# Shaping a nanobody against a fruit fly metalloproteinase inhibitor

The starting design is a nanobody (VHH) that meets its target, the tissue inhibitor of metalloproteinase from Drosophila melanogaster, with its CDR2 and CDR3 loops and one face of its framework.

Target: CSCMPSHPQTHFAQADYVVQLRVLRKSDTIEPGRTTYKVHIKRTYKATSEARRMLRDGRLSTPQDDAMCGINLDLGKVYIVAGRMPTLNICSYYKEYTRMTITERHGFSGGYAKATNCTVTPCFGERCFKGRNYADTCKWSPFGKCETNYSACMPHKVQTVNGVISRCRWRRTQLYRKCMSNP

Starting design: EVQLVESGGGVVQPGRSLRLSCAASGFTFSKYGMHWVRQAPGKGLEWIGNIGHGGSKDYNPSLKSLVTISRDDSTNTLYLQMNSLRAEDTAIYYCAREAQTQGSGSGGYEMDYWGKGTLVTVSS

Numbering is sequential along each chain, not an antibody scheme. CDR2 lies against the target's N-terminus and Asp66, while CDR3 reaches the stretch from target Ile90 to Arg99. The binder's Val37, Trp47, Tyr109 and Met111 gather around target Phe143, and its Trp47, Asn60 and Pro61 meet target Phe124.

All structures here are computed, and each change in binding reflects how a prediction model rates the interface, with nothing measured. Each design is made from, and compared with, the best so far, called the reference.

## Design 1

What does Gly52→Tyr/Ser104→Leu/Gly105→Val do to the nanobody?

Prediction: Binding is greatly diminished, and the start remains the reference. Originally, both glycines only graze the target, and Ser104 hydrogen-bonds to the backbone of target Ile90. The larger side chains may crowd the site, but the variant has no reliable pose to show this.

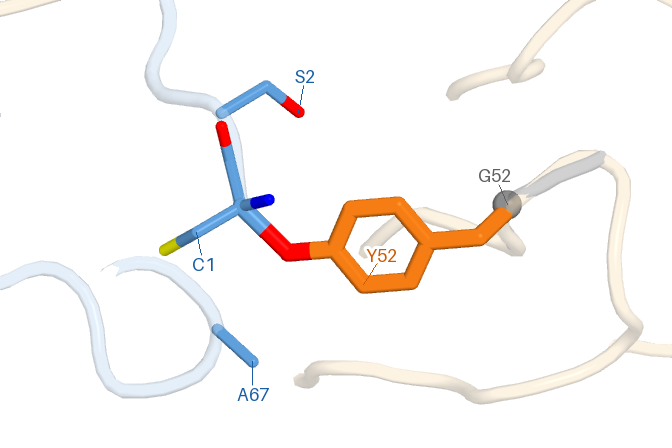
Gly52→Tyr near target Cys1, Ser2 and Ala67, with the old binder overlaid on the new pose, the old side chain gray, the new one orange and target residues blue. Throughout, dashed lines are the polar contacts of just the one model drawn; the description keeps to bonds found in a majority of the models.

## Design 2

How does Ser56→Ile/Gln102→Asn fare?

Prediction: The pair diminishes binding and is dropped. In the reference, Ser56 hydrogen-bonds to the backbone of target Cys1 and Ser2, and Gln102 rests on target Lys95. Isoleucine lacks serine's hydroxyl, a possible cost, though the new pose is too uncertain to read.

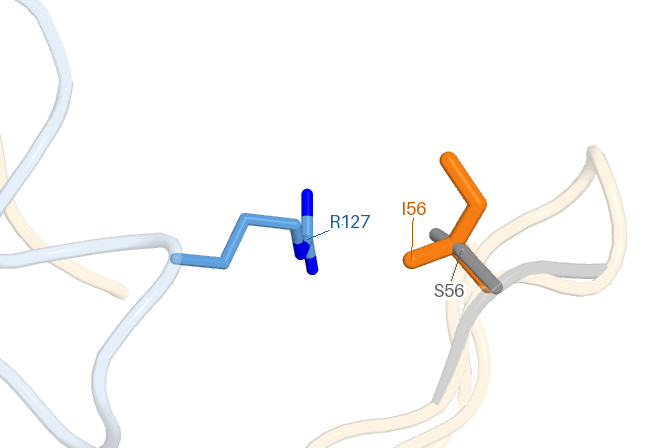
Ser56→Ile with target Arg127, the old binder overlaid on the new pose.

## Design 3

What about a single change, Gly103→Ser?

Prediction: It diminishes binding, so glycine stays. Gly103 shares a backbone hydrogen bond with target Tyr94. Serine could in principle do the same, and without a dependable pose the loss is unexplained.

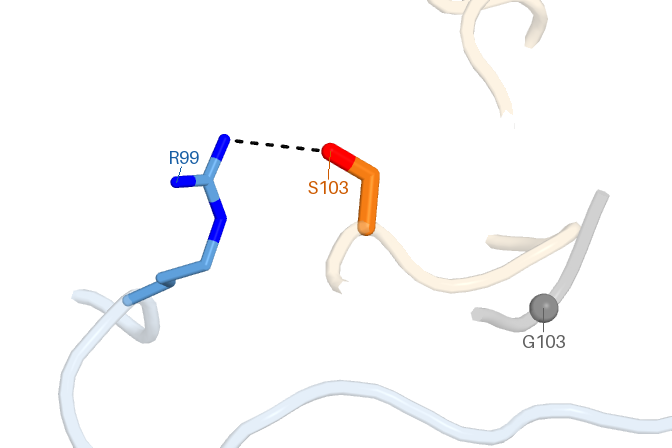
Gly103→Ser in overlay, with target Arg99.

## Design 4

And the combination Gln102→Tyr/Gly103→Ser?

Prediction: Binding is again diminished, and neither change is kept. The original residues meet target Lys95 and Tyr94, but their replacements cannot be placed with confidence. The tyrosine does not rescue the serine variant.

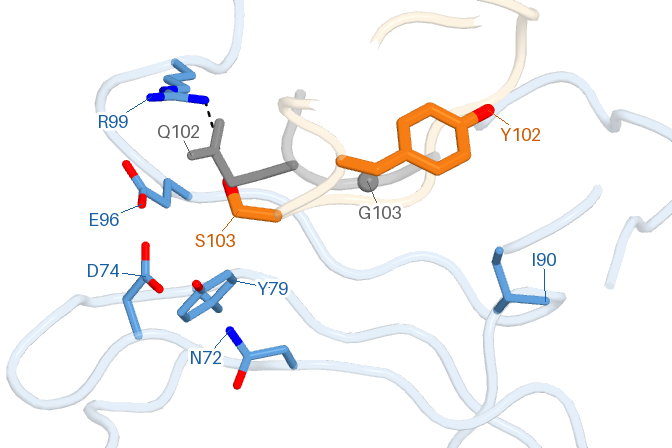
Gln102→Tyr/Gly103→Ser in overlay, with target residues including Tyr79, Ile90 and Arg99.

## Design 5

What follows from Asp58→Tyr/Gly107→Ile?

Prediction: This boosts binding and becomes the reference. Asp58 meets only target Met4, whereas tyrosine lies along Ser2, Cys3 and Met4. In CDR3, Ile107 settles against target Pro8 and Tyr93, where glycine made only glancing contact. Covering more surface plausibly helps, although the two contributions cannot be separated here.

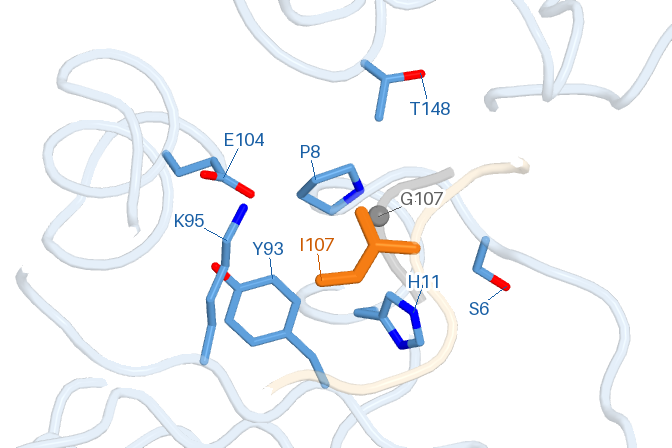
Gly107→Ile among target residues including Pro8, His11 and Tyr93.

## Design 6

Where does Ile107→Asn lead?

Prediction: Binding diminishes, and isoleucine stays. Asn107 still touches target Tyr93 but loses Pro8, and the binder's Ser106 loses a backbone hydrogen bond with target Ile90. A polar amide probably suits these proline and tyrosine rings less well than a hydrocarbon of similar size.

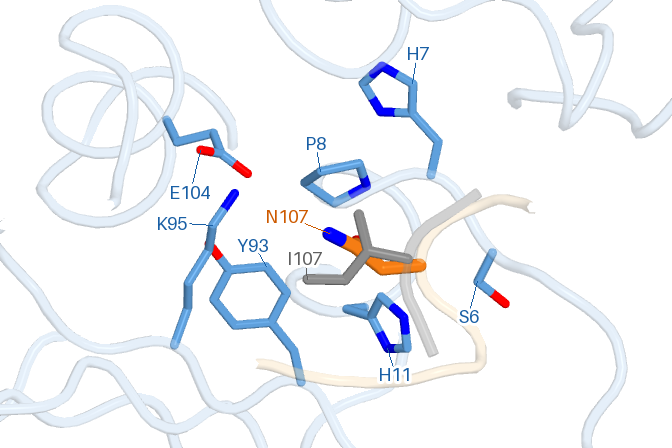
Ile107→Asn near target Ser6, Pro8 and Tyr93.

## Design 7

How does the interface respond to Gly103→Leu?

Prediction: The change boosts binding and is carried forward. Gly103, which in this reference has a backbone hydrogen bond with target Glu96, gives way to a side chain lying against target Tyr94 and Lys95. The aromatic ring and lysine's carbon chain may offer leucine a useful nonpolar surface in this setting.

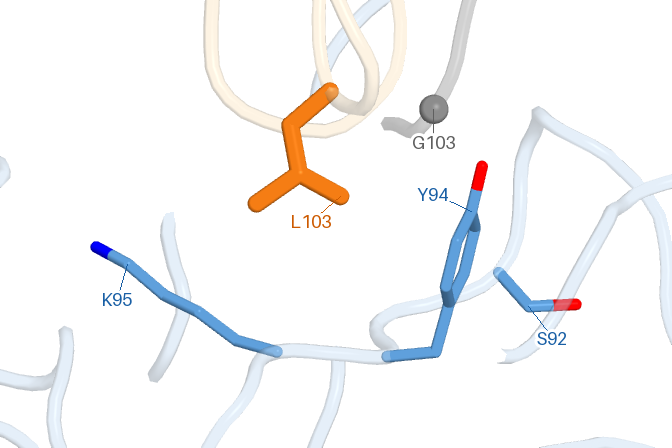
Gly103→Leu in overlay, with target Ser92, Tyr94 and Lys95.

## Design 8

What happens with His53→Tyr in CDR2?

Prediction: It probably diminishes binding, so the reference holds. Both residues contact target Cys1 and Asp66, but tyrosine gives up Ala67 and hydrogen-bonds to Cys1 through its backbone, where histidine uses its side chain. These small differences offer no firm explanation.

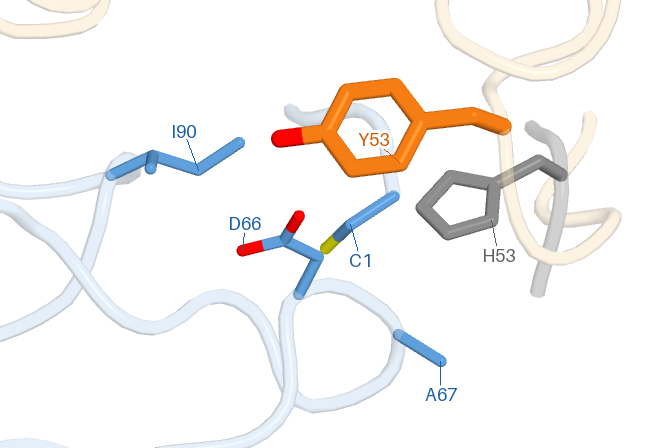
His53→Tyr beside target Cys1, Asp66, Ala67 and Ile90.

## Design 9

What should we expect of Ser56→Asn/Gly105→Arg/Tyr109→Phe?

Prediction: Together they greatly boost binding, giving a new reference. Asn56 hydrogen-bonds to the backbone of target Ser2, which serine only brushed. Arg105 leans on target Ile90, where glycine had no side chain to offer.

Phe109 gives up tyrosine's hydrogen bond to the backbone of target Cys3, keeps Pro5, Pro142 and Phe143, and adds Phe124. The binder's Val37, Leu45 and Trp114 also close in on target Phe143. A tighter hydrophobic cluster is a reasonable reading, but the credit belongs to the trio.

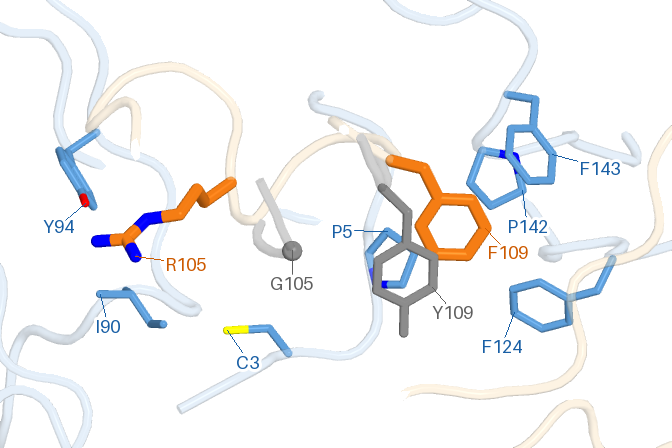
Gly105→Arg/Tyr109→Phe with target residues including Pro5, Ile90, Phe124 and Phe143.

## Design 10

How does Gly52→Leu/His53→Lys compare?

Prediction: Binding is sharply diminished, and both changes are discarded. Leu52 presses on target Ser2, which glycine only skimmed. Lys53 forms a salt bridge with target Asp66, replacing histidine's hydrogen bond to that backbone and its contact with Ala67. Meanwhile, the binder's Asn50 loses its hydrogen bond to target Ser2, and its Leu45 and Trp47 leave target Phe143 and Met4, respectively. Bulk at 52 may be prying neighboring contacts apart.

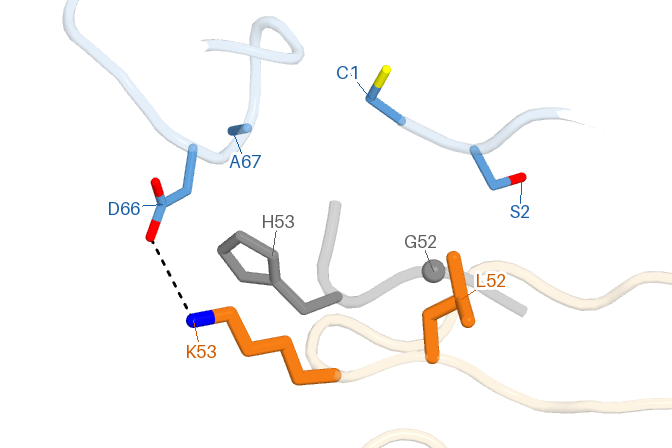
Gly52→Leu/His53→Lys with target Cys1, Ser2, Asp66 and Ala67.

## Design 11

What does His53→Tyr do in the present reference?

Prediction: Binding is essentially unchanged, and histidine stays. Tyrosine preserves the contact with target Asp66 and the hydrogen bond to its backbone, while trading Ala67 for Cys1. Set beside design 8, this suggests that a change's effect can depend on its surroundings.

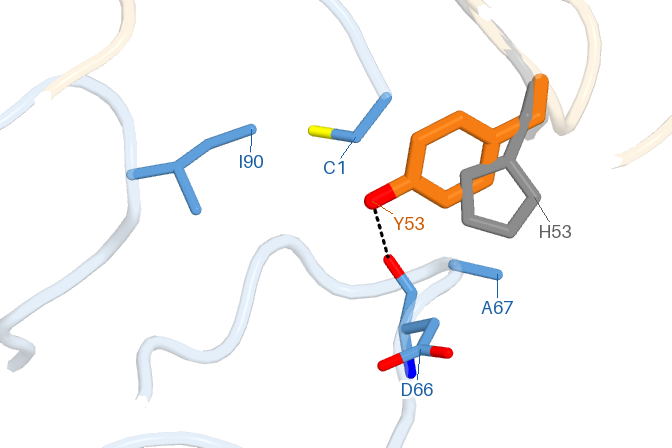
His53→Tyr with target Cys1, Asp66, Ala67 and Ile90.

## Design 12

What comes of Leu103→Gly/Met111→Leu?

Prediction: A slight boost to binding makes this the reference. Position 103 exchanges its contact with target Lys95 for a hydrogen bond from its backbone to Tyr94, and the binder's Ser104 gains one to the backbone of target Ile90. Leu111 touches target Phe143 less than methionine does. Since leucine beat glycine in design 7, either the context now differs or Leu111 makes up the cost.

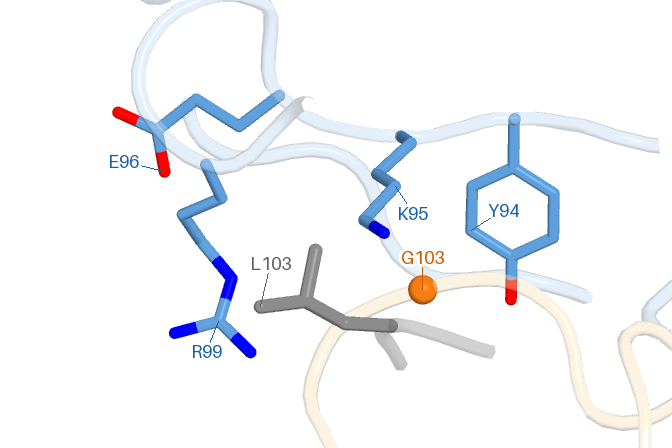
Leu103→Gly near target Tyr94, Lys95, Glu96 and Arg99.

## Design 13

What is the effect of Ile51→Glu/Phe109→Asn?

Prediction: The pair diminishes binding and is set aside. Position 51 hardly reaches the target in either form. Asn109 hydrogen-bonds to target Asn149 but abandons Pro5, Phe124, Pro142 and Phe143, and the pose shifts. Removing the ring from that hydrophobic patch is the likelier cause, though Glu51 could also disturb the nanobody itself.

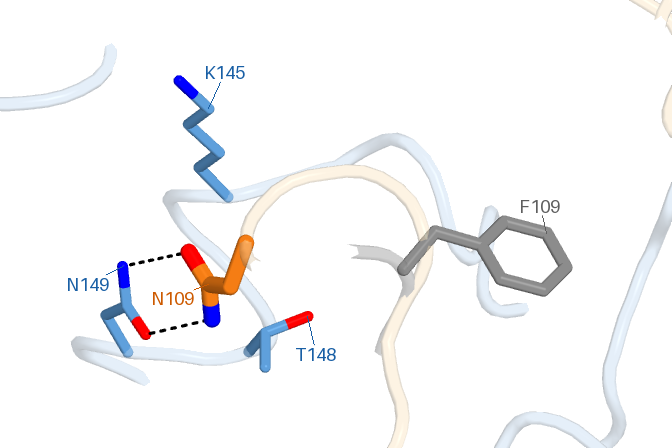
Phe109→Asn in overlay, with target Lys145, Thr148 and Asn149.

## Design 14

How does Glu98→Asp play out?

Prediction: Binding stays about level, and the reference stands. Glu98 only grazes target Ser2, and the shorter aspartate has no lasting target contact, so there seems little to lose directly.

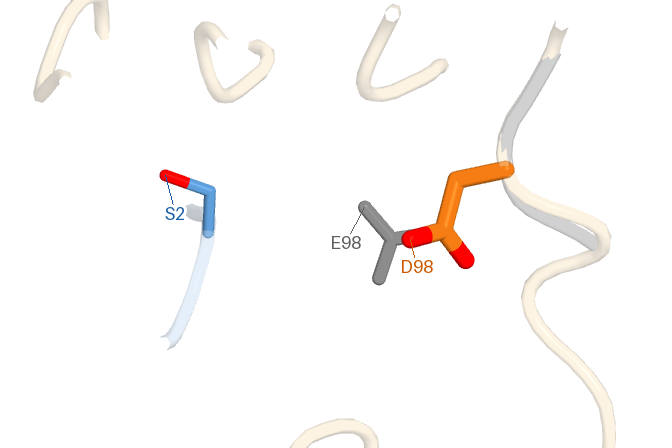
Glu98→Asp with target Ser2.

## Design 15

What about Gly33→Ala in CDR1?

Prediction: It slightly boosts binding and joins the reference. Glycine has no consistent contact, while alanine just reaches target Cys1 and Ser2. The methyl group may fill a small gap or steady the loop; such faint contact cannot settle which.

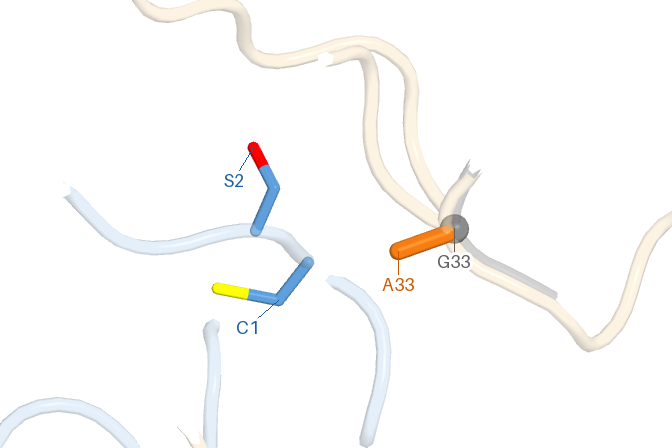
Gly33→Ala near target Cys1 and Ser2.

## Design 16

Where does Gly103→Tyr take us?

Prediction: There is no appreciable change in binding, so glycine remains. Tyrosine rests on target Lys95 but loses the hydrogen bond to Tyr94, and the binder's Arg105 slips off target Ile90. Its Lys31 gains a salt bridge with target Asp66, so gains and losses may cancel.

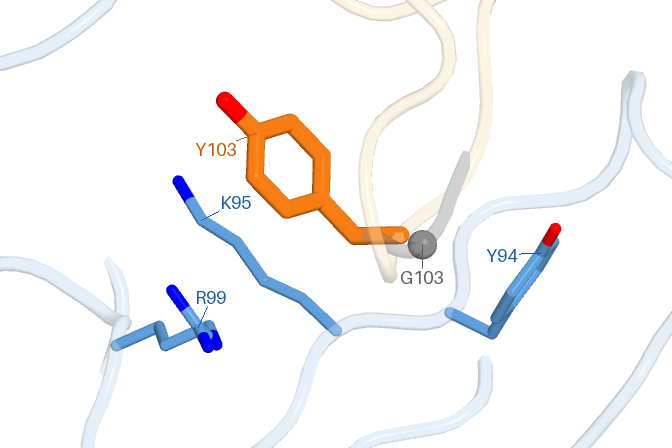
Gly103→Tyr with target Tyr94, Lys95 and Arg99.

## Design 17

How does Ser104→Val/Ile107→Met turn out?

Prediction: Binding is diminished, and the reference is retained. Met107 keeps isoleucine's contacts with target Pro8 and Tyr93. Val104 touches target Lys95 but loses serine's hydrogen bonds to the backbone of Ser92 and Tyr94, and the binder's Gly103 and Arg105 lose hydrogen bonds too. That points toward position 104, although neither change is tested alone.

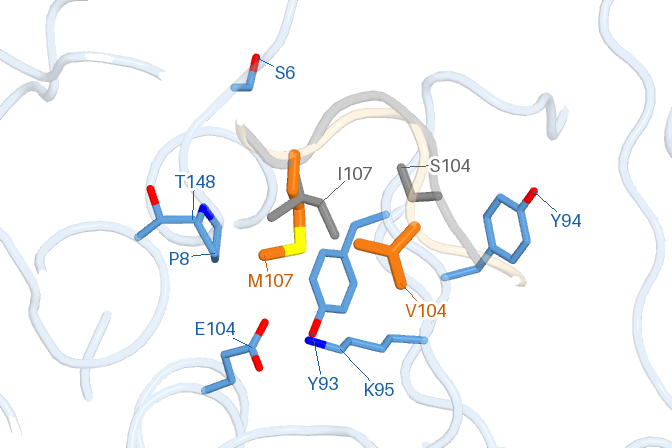
Ser104→Val/Ile107→Met with target residues including Pro8, Tyr93, Tyr94 and Lys95.

## Design 18

What results from Tyr58→Asn/Gly103→Ser/Ile107→Gly?

Prediction: Binding is much the same, and the changes are not adopted. Asn58 keeps contact with target Cys3 and Met4 and adds hydrogen bonds to Ser2. Ser103 trades target Tyr94 for Tyr79. Gly107 gives up the packing against target Pro8 and Tyr93 but forms a backbone hydrogen bond with Ser6. New polar contacts apparently can stand in for lost bulk.

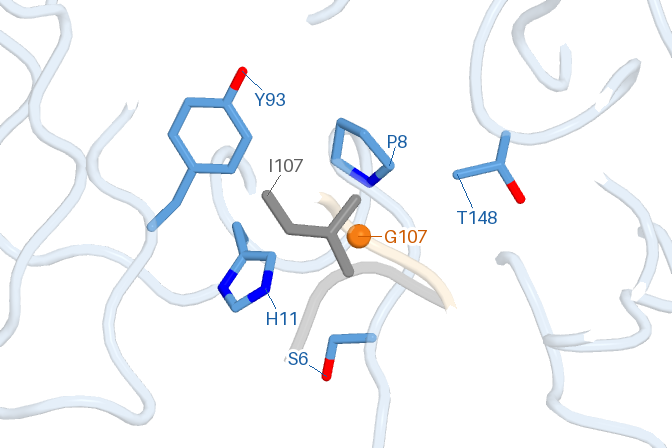
Ile107→Gly near target Ser6, Pro8 and Tyr93.

## Design 19

What do we get from His53→Ser/Tyr58→Val/Ser106→Asn?

Prediction: These slightly diminish binding and are left behind. Ser53 loses histidine's contact with target Asp66, and Val58 loses tyrosine's with target Ser2. Asn106 retains most of serine's network, including hydrogen bonds with target Ser6, His11 and Cys91. Thinner coverage by CDR2 may explain the small decline.

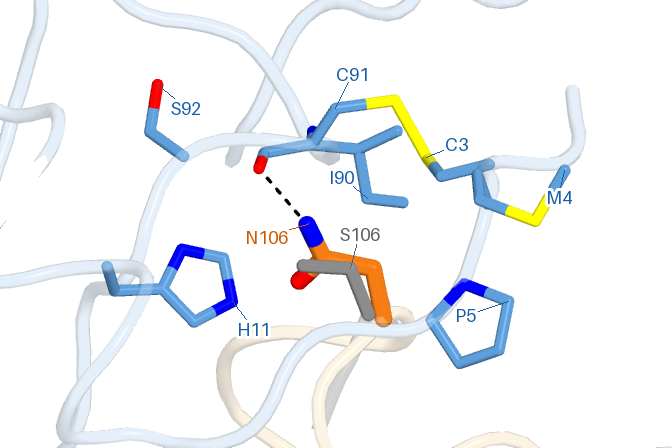
Ser106→Asn among target residues including Cys3, His11 and Cys91.

## What this target wants

The best overall is design 15, which is predicted to boost binding greatly over the start. It carries Gly33→Ala/Ser56→Asn/Asp58→Tyr/Gly105→Arg/Gly107→Ile/Tyr109→Phe/Met111→Leu, and its interface is modelled with confidence.

Final design: EVQLVESGGGVVQPGRSLRLSCAASGFTFSKYAMHWVRQAPGKGLEWIGNIGHGGNKYYNPSLKSLVTISRDDSTNTLYLQMNSLRAEDTAIYYCAREAQTQGSRSIGFELDYWGKGTLVTVSS

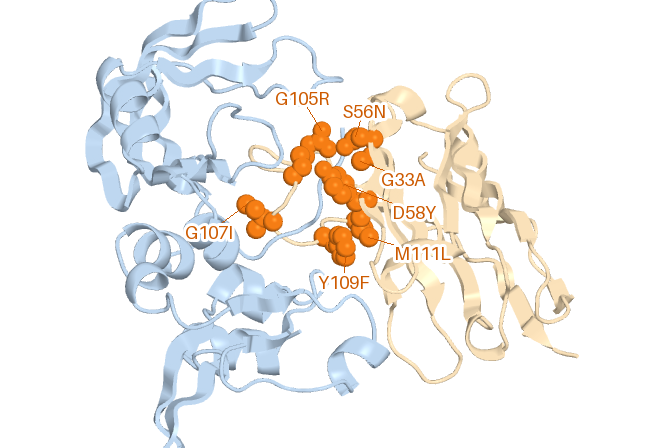
The whole final complex, with the target pale blue, the binder pale orange and side chains that differ from the start as orange spheres.

The predictions favor a hydrophobic cluster around target Phe124 and Phe143, built from the binder's Phe109 and framework Val37, Leu45, Trp47 and Trp114. Along the target's N-terminus, they favor small residues at binder positions 33 and 52, hydrogen-bonding asparagines at 50 and 56, and tyrosine at 58, with His53 reaching target Asp66.

In CDR3, the favored design uses Ser104 and Ser106 to hydrogen-bond to the target's backbone, Arg105 to meet target Ile90, and Ile107 to cover target Pro8 and Tyr93. A binder combining Asn58, Ser103 and Gly107 does about as well, and the preference at 103 varies with context.

The predictions argue against asparagine at 107. On the weaker evidence of combined changes, they also discourage bulk at 52, branched hydrophobic side chains at 56 and 104, and loss of the aromatic ring at 109.